Side-chain swaps in a nanobody against an EVE domain-containing protein

The starting design was a 124-residue nanobody (VHH), modelled with all three CDR loops against an EVE domain-containing protein. The interfaces were generated by a model, and every effect on binding was predicted from them rather than measured.

Target, possibly one domain of the full protein: MAKQYWLMKSEPDVYSIDDLKKDGSTCWEGVRNYKARNNMQAMKKGDEVLYYHSNQSPPGVVGIARVCKEAYPDHFAFDKKHKYFDEKSDPDDPRWYMVDIEFVKKLPDMVSLHDVKDDKKLEDMELVRYMRLSVQSVKKEEFERVKKMGGL

Starting nanobody: EVQVVESGGGLVQPGGSLRLSCAASGFRFGFRRVSIAWYRQAPGNQHERVAIITPSGRTIYRDSVKGRFTISRDNAKNTGYLQMNSLKSEDTAVYYCATDLFAIGSGRPIGEYWGQGTQVTVSS

The predicted pose of the binder on its target:
């Protein structure tokens, strides 16, 4: 199967690219959007990820990560003590999943959302067309272009 | 199990200083990932947030304490701090440390853990 490419959004005050670098890897918990969940279920170990900082000025792609563990049930959906508890989620038929990603590299230069929107070759990128989706697919050509724009 | 324990409270004169500590343990995802907040409650009042420090180190203060209180953290020691200077009688309260874990995939809160509180009394 061909390698897939993704973009995943996190707020830097919650979990930054530097936090990921320090930890090496993390589980990606708390996604409760069906399209984002479906995208995570499609991920394969070794898929590459554009790490995007949302809720900052300017927002943009700051690094590269890689899928290191394929989708598995989000344990917070089953724990009644947590605010992400979903009483409809059942260990035998889970509604919500998470993946693990590992740090690969911080971009030398952030690729801002503005930079992406100004690039004609990126006009169809889901980052431009589906701005509210937190886990997105990325075409190989788009991934490589953003990576080059970030100085790699 | 997550445990949060405050210390450093006590009796102090107006204009004095205290340093509160918030020692935390048992976080599955690491202490570095939580926001640390200090709340206070005087008798007959609701809890009010005094200060918060995010995982990235960004701080927000209640207006009544700005310039007098400083929140900080030492992630290597799993400890947060509230340095309280120029204390006033209206600062008298039980001070609570609260930790909030936010989900990476959504930025929404997923865990909240409180200590038992430490008494701060400012009197002449």
């Amino acid at each position: 199967m061909a390698k897939q490419y993704w973009l995943m959004k996190s707020e830097p005050d919650v979990y930054s690219i530097d936090d990921l670098k320090k930890d090496g890897s993390t589980c990606w918990e708390g996604v409760r959007n069906y399209k984002a969940r479906n995208n995570m279920q499609a991920m394969k170990k070794g898929d590459e990820v554009l790490y995007y900082h949302s809720n900052q000025s300017p927002p943009g792609v700051v690094g590269i990560a890689r899928v290191c563990k394929e989708a598995y049930p989000d344990h917070f959906a089953f724990d009644k003590k947590h605010k992400y508890f979903d009483e409809k989620s059942d260990p035998d038929d889970p509604r919500w999943y998470m993946v693990d990603i590992e740090f690969v590299k911080k971009l030398p230069d952030m690729v801002s959302l503005h930079d992406v929107k100004d690039d004609k070759k990126l006009e169809d990128m889901e980052l431009v067309r589906y701005m509210r989706l937190s886990v997105q697919s990325v075409k190989k050509e788009e991934f490589e272009r953003v990576k080059k724009m970030g100085g790699l | 199990e997550v445990q949060v324990v405050e210390s450093g409270g006590g009796l102090v004169q107006p204009g004095g200083s205290l340093r509160l500590s918030c020692a935390a343990s048992g976080f599955r995802f690491g202490f570095r990932r939580v926001s640390i907040a200090w709340y206070r409650q005087a008798p007959g009042n609701q809890h009010e947030r005094v200060a918060i420090i995010t995982p990235s180190g960004r701080t927000i203060y209640r207006d009544s304490v700005k310039g007098r209180f400083t929140i900080s953290r030492d992630n290597a020691k799993n400890t947060g701090y509230l340095q309280m200077n120029s204390l006033k009688s209206e600062d008298t309260a039980v001070y609570y440390c609260a930790t909030d874990l936010f989900a990476i995939g959504s930025g929404r809160p997923i865990g909240e853990y409180w200590g038992q509180g430490t008494q701060v009394t400012v009197s002449s």

Numbering runs sequentially along each chain, not by an antibody scheme. The binder's CDR3 lay across target Tyr15, Trp28, Glu29, Phe76 and the His82 to Tyr84 loop. In CDR1, Phe29 rested on target Cys27, His75 and Phe76, while Arg32 and Arg33 reached the acidic target residues Asp19, Asp23 and Glu29. CDR2 met target Asp13. Each trial was built on the best design so far, called the template, and compared with it.

1. G105L + E112Q changed two CDR3 residues: Gly105 shared a backbone hydrogen bond with target Glu29, and Glu112 formed a salt bridge with target Lys83. Computed binding went down, and the template stayed. No reliable pose emerged, so the added bulk, the lost charge or both could have been responsible.

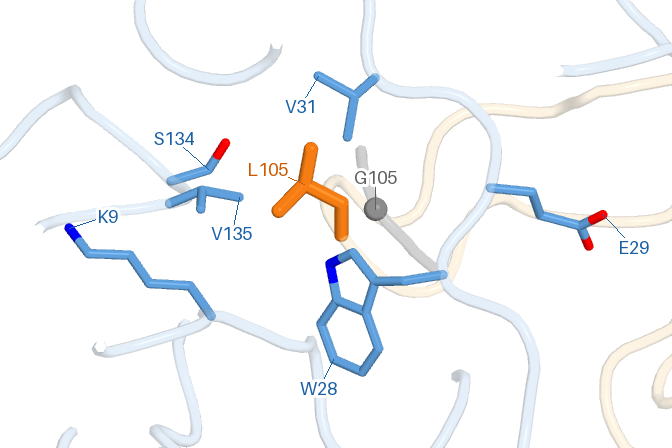
G105L near target Lys9, Trp28 and Glu29, with the old side chain gray, the new one orange and target residues blue. The close-ups each come from a single predicted structure, whose polar contacts are dashed; a bond that most other predictions lack is treated as absent in the text.

2. G105A alone added just a methyl group to the glycine bonded to target Glu29. The swap was predicted to be harmful and was dropped. The model could not place this variant with confidence; perhaps the loop needed glycine's small size or its unusual backbone angles.

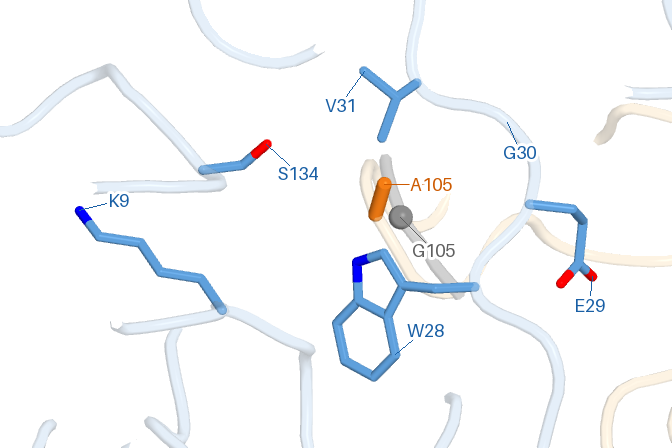
G105A beside target Trp28, Glu29 and Gly30.

3. A103H replaced a CDR3 alanine that sat against target Tyr84. Computed binding fell, so alanine stayed. There was no dependable structure to inspect, but an imidazole ring may have been too large for that spot.

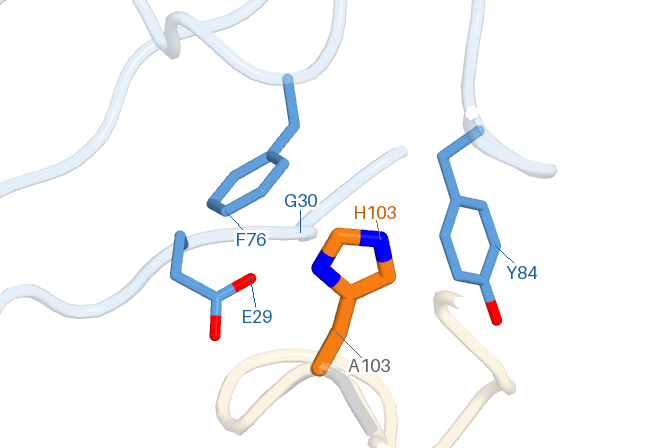
A103H with target Glu29, Phe76 and Tyr84.

4. R58I + G105A exchanged the CDR2 arginine paired with target Asp13 and the glycine bonded to target Glu29. The pair was predicted to be harmful and was not kept. Its pose was uncertain, and since G105A had been unfavorable alone, the effect of R58I could not be separated.

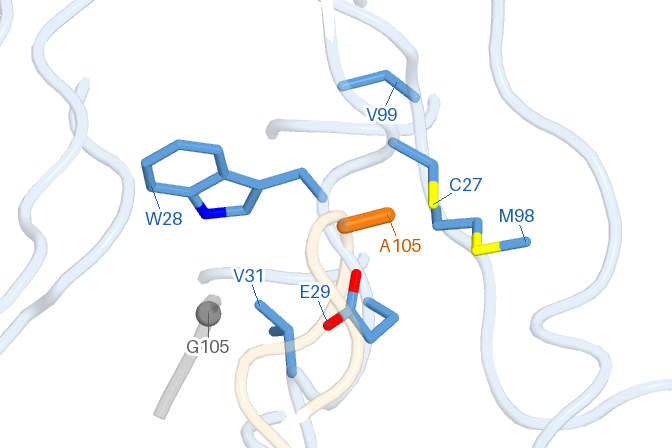
G105A laid onto the earlier design's pose, near target Cys27, Trp28 and Glu29.

5. I104P + G111A altered two more CDR3 positions. Ile104 lay against target Tyr15, Thr26 and Trp28, with a backbone hydrogen bond to Glu29, while Gly111 only grazed target His82. Computed binding went up sharply, and this became the template. Pro104 kept contact with target Tyr15 and Trp28 and made a backbone hydrogen bond with Glu11; Ala111 settled against target Phe76 and His82. Binder Phe29 traded target Phe76 for Ser25 and Thr26, and binder Arg32 gained target Tyr15. The links from binder Arg58 to target Asp13 and from binder Gly105 to target Glu29 were lost. Proline may have stiffened the loop while alanine filled a gap beside aromatic rings, but neither swap was tested alone.

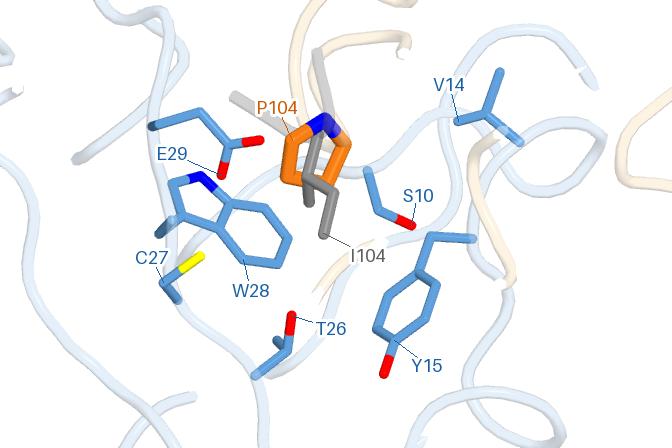
I104P among target Tyr15, Thr26, Trp28 and Glu29.

6. G105A was tried on the new template, where Gly105 only brushed target Lys9, Ser10, Glu11 and Trp28. It was predicted to be very harmful, and glycine remained. No trustworthy pose resulted. With the bond to target Glu29 already gone, limited room or backbone geometry seemed the likelier explanation.

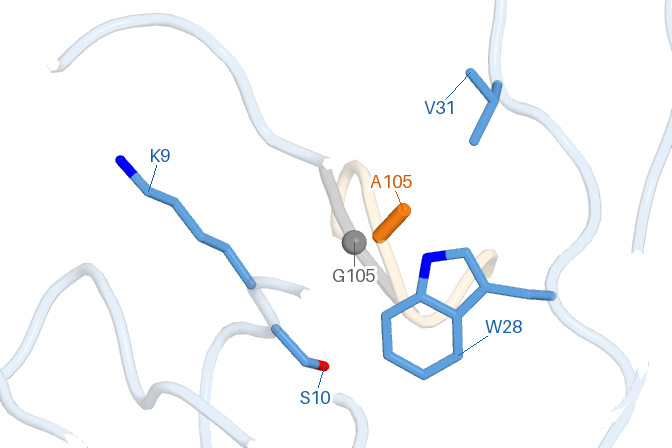
G105A next to target Lys9, Ser10 and Trp28.

7. P55E + E112D replaced the CDR2 proline resting on target Val14 and shortened the glutamate lying along target Lys83. Computed binding dropped steeply, and both swaps were discarded. The variant's placement was unresolved. A new carboxylate near target Asp13 might have been repelled, or aspartate might have fallen short of the lysine.

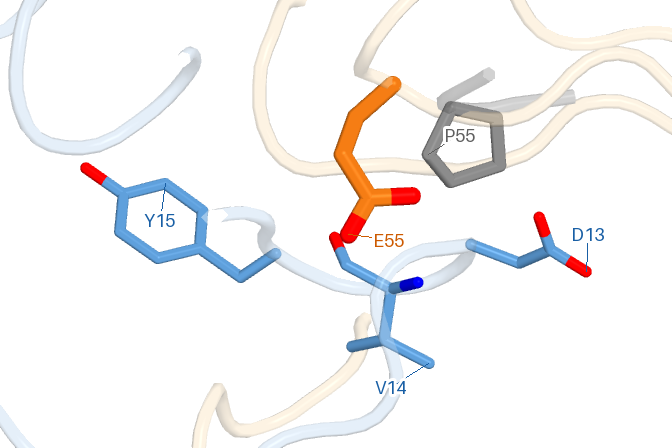
P55E facing target Asp13, Val14 and Tyr15.

8. S106T added a methyl group to a CDR3 serine in slight contact with target Glu11. It was predicted to be very helpful and joined the template. Thr106 itself only skimmed target Glu11 and Gly30, so local contacts did not explain the gain. Farther away, binder Arg28 gained a hydrogen bond to target Tyr72 and a salt bridge with target Asp100, though it also neared the like-charged Lys69. Binder Phe102 lost target Val14. The branched threonine may have restricted the loop and shifted how the nanobody sat.

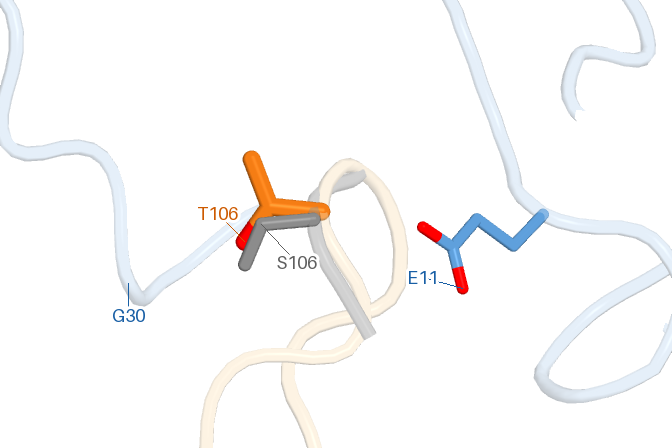
S106T with target Glu11 and Gly30.

9. F29Y + P109V changed the CDR1 ring covering target Ser25, Thr26, Cys27 and Asp100, and the CDR3 proline against target Lys83. Computed binding went far down, leaving the template unchanged. Without a credible pose, a crowded hydroxyl and a loosened CDR3 were both only possibilities.

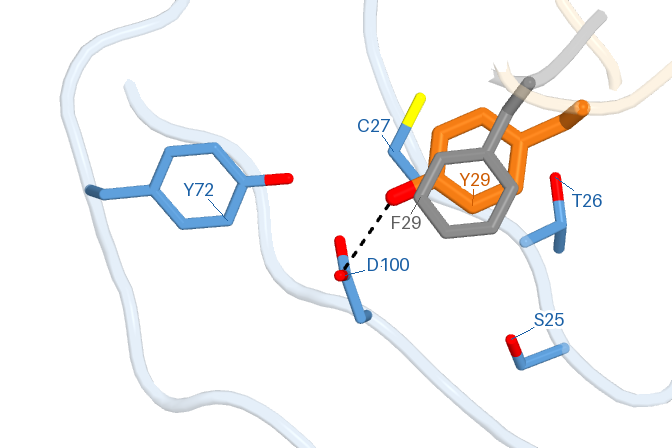
F29Y near target Ser25, Thr26, Cys27 and Asp100.

10. R33Y replaced a CDR1 arginine that touched target Val14 and Tyr15, hydrogen-bonded to Thr26 and paired with Glu29. This single swap was predicted to be very harmful and was rejected. The model found no convincing arrangement. Tyrosine could offer packing, but probably could not replace arginine's charge and flexible reach.

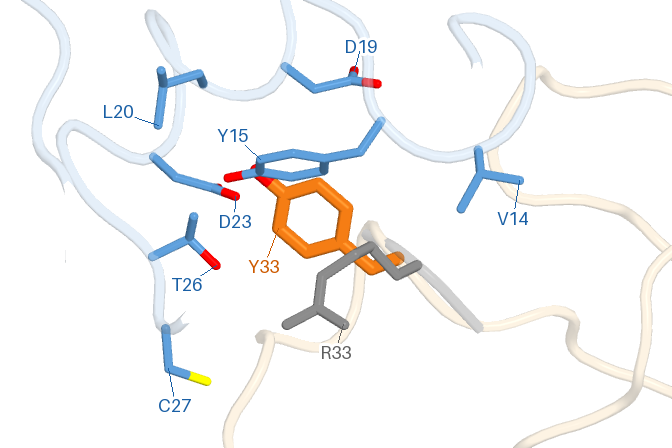
R33Y laid onto the earlier design's pose, beside target Val14, Tyr15 and Thr26.

11. S56K + R108F changed the CDR2 serine held against target Asp13 by a backbone hydrogen bond, and the CDR3 arginine lying on target Arg32 and Tyr84. Computed binding fell a long way, so neither was kept. Lys56 still touched target Asp13 and added a hydrogen bond to Ser16 and a salt bridge with Asp19, but the backbone bond was gone. Phe108 retained only target Tyr84, and binder Phe102 regained target Val14. The new contacts apparently did not repay the losses, though either swap could have been the cause.

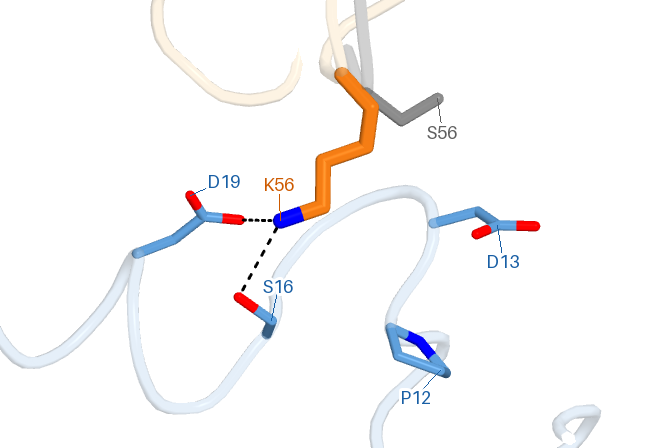
S56K with target Asp13, Ser16 and Asp19.

12. P104K + G105V changed neighbors in CDR3. Pro104 sat on target Tyr15 and Trp28, its backbone now bonded to Ser10, and Gly105 lightly met target Lys9 to Glu11 and Trp28. The combination was predicted to be very harmful and was set aside. No clear pose formed; a charge against aromatic rings or a branched residue in place of glycine could each have disturbed the fit.

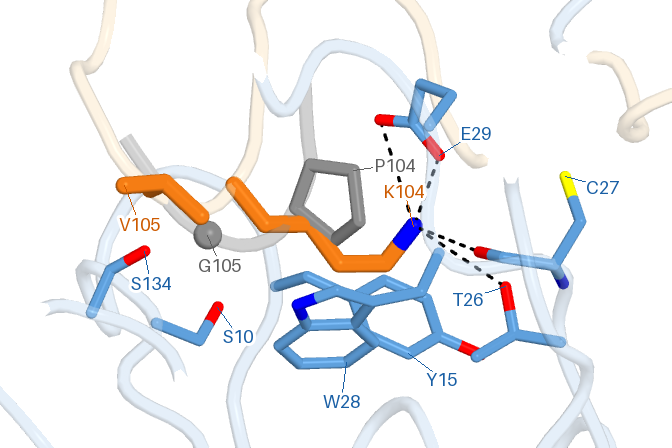
P104K + G105V among target Ser10, Tyr15 and Trp28.

13. G105A was repeated with Thr106 in place, the glycine still grazing target Lys9, Ser10, Glu11 and Trp28. Computed binding went down heavily, and the template held. Ala105 kept those faint contacts and added one with target Ser134. Elsewhere, binder Asp100 and Glu112 both lost target Lys83, and binder Ile110 lost its backbone bond with target Tyr84. This suggested that one methyl group could displace other parts of CDR3.

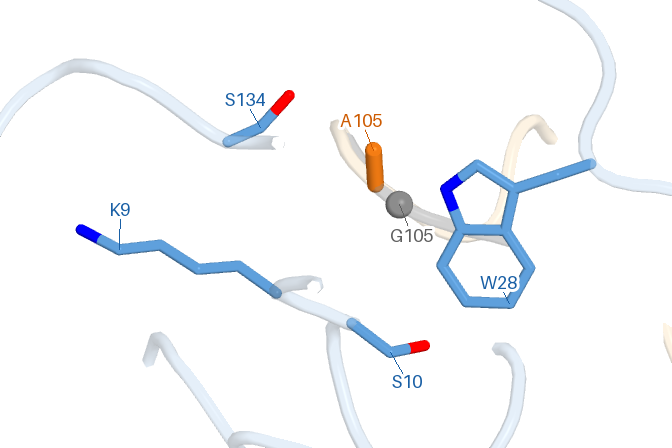
G105A beside target Lys9, Ser10, Trp28 and Ser134.

14. F29T + R32D replaced the CDR1 phenylalanine on target Ser25 to Cys27 and Asp100, and the arginine that touched target Tyr15, Asp19 and Lys22 while pairing with Asp23. These swaps were predicted to be very harmful together and were dropped. The geometry was left uncertain, but threonine would cover less surface, and aspartate would likely face two target acids.

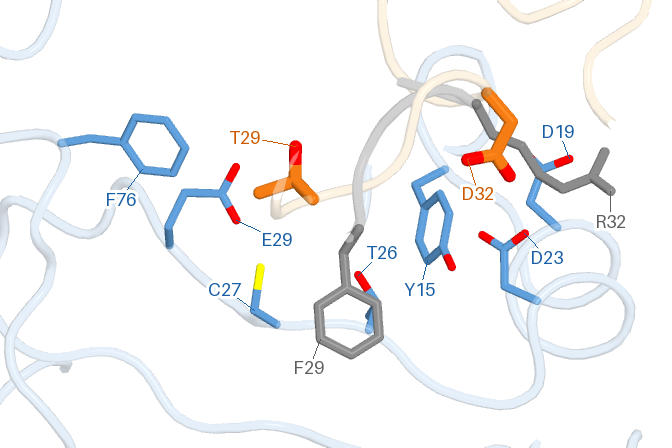
F29T + R32D laid onto the earlier design's pose, near target Asp19, Asp23, Thr26 and Cys27.

15. D100S + G107A changed binder Asp100, which formed a salt bridge with target Lys83, and Gly107, at the edge of target Glu11 and Val14. A large fall in computed binding ruled the pair out. With no secure pose, the lost charge could not be distinguished from possible strain at the former glycine.

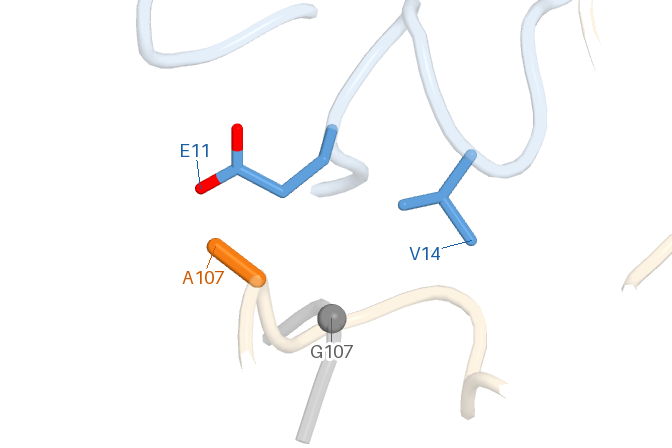
G107A near target Glu11 and Val14.

16. R28Y + T106K replaced the CDR1 arginine bonded to target Tyr72 and Asp100, and the threonine skimming target Glu11 and Gly30. The change was predicted to be very harmful and was not carried forward. Its contacts could not be assigned reliably. Tyrosine would ease repulsion from target Lys69 but forfeit the salt bridge, while lysine might undo threonine's shaping of the loop.

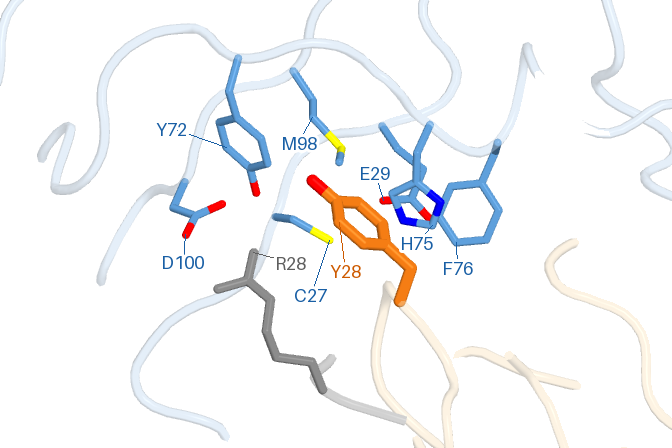
R28Y laid onto the earlier design's pose, with target Tyr72, His75 and Asp100.

17. G105F + I110D changed the glycine near target Lys9 to Glu11 and Trp28, and the CDR3 isoleucine nestled against target Glu29, Phe76 and Tyr84, with backbone bonds to Lys83 and Tyr84. Computed binding went down greatly, and the template stayed. No firm pose emerged. Aspartate was probably a poor match for aromatic rings and a glutamate, though bulk at binder position 105 might have been enough by itself.

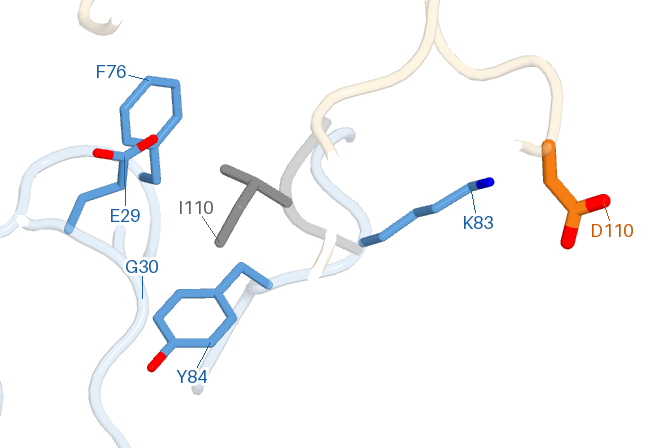
I110D laid onto the earlier design's pose, among target Glu29, Phe76 and Tyr84.

18. R32L put leucine where the binder's arginine lay along target Tyr15, Asp19 and Lys22 and paired with Asp23. It was predicted to be very harmful, so arginine remained. The variant had no dependable placement. Reaching the acidic helix presumably mattered more than escaping the like charge of target Lys22.

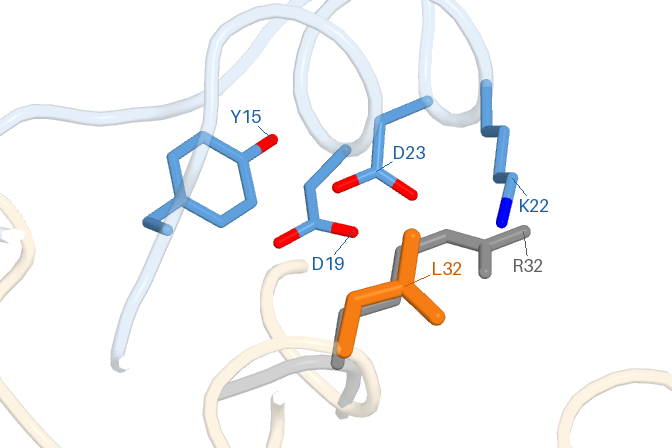
R32L facing target Tyr15, Asp19, Lys22 and Asp23.

The best design overall came from trial 8 and carried I104P + S106T + G111A. Its computed binding was far above the start's, and its interface was confidently modelled, including the salt bridge from binder Arg58 to target Asp13.

Final nanobody: EVQVVESGGGLVQPGGSLRLSCAASGFRFGFRRVSIAWYRQAPGNQHERVAIITPSGRTIYRDSVKGRFTISRDNAKNTGYLQMNSLKSEDTAVYYCATDLFAPGTGRPIAEYWGQGTQVTVSS

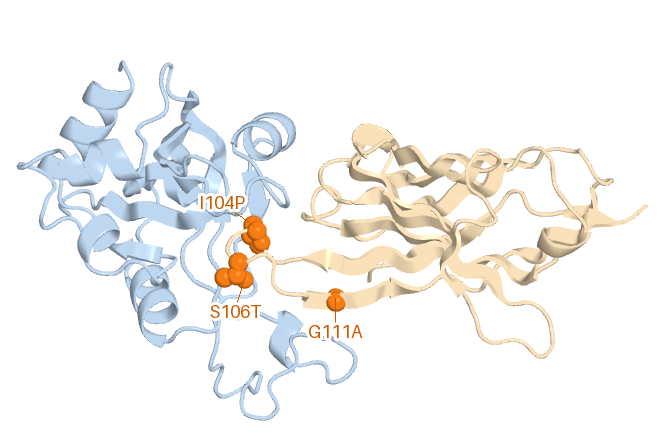
The whole final complex, with the target pale blue, the binder pale orange and the side chains changed by I104P + S106T + G111A as orange spheres.

For this target, the predictions favored long, positive side chains in CDR1: binder Arg32 and Arg33 facing target Asp23 and Glu29, each supported by a single swap. Binder Arg28 near target Asp100 and the Phe29 ring on the target's Ser25 to Cys27 strand also carried the interface, though they were changed only in pairs. In CDR3, the predictions favored glycine at 105, threonine at 106, and the compact, nonpolar combination of Pro104 and Ala111 against target aromatic rings. With less direct evidence, they supported keeping binder Ile110 hydrophobic beside target Phe76 and Tyr84, binder Asp100 acidic beside target Lys83, and binder Pro55 and Ser56 small beside target Val14 and Asp13. They argued against enlarging binder Gly105, putting a ring at binder position 103, or removing the positive charges that met the target's acids.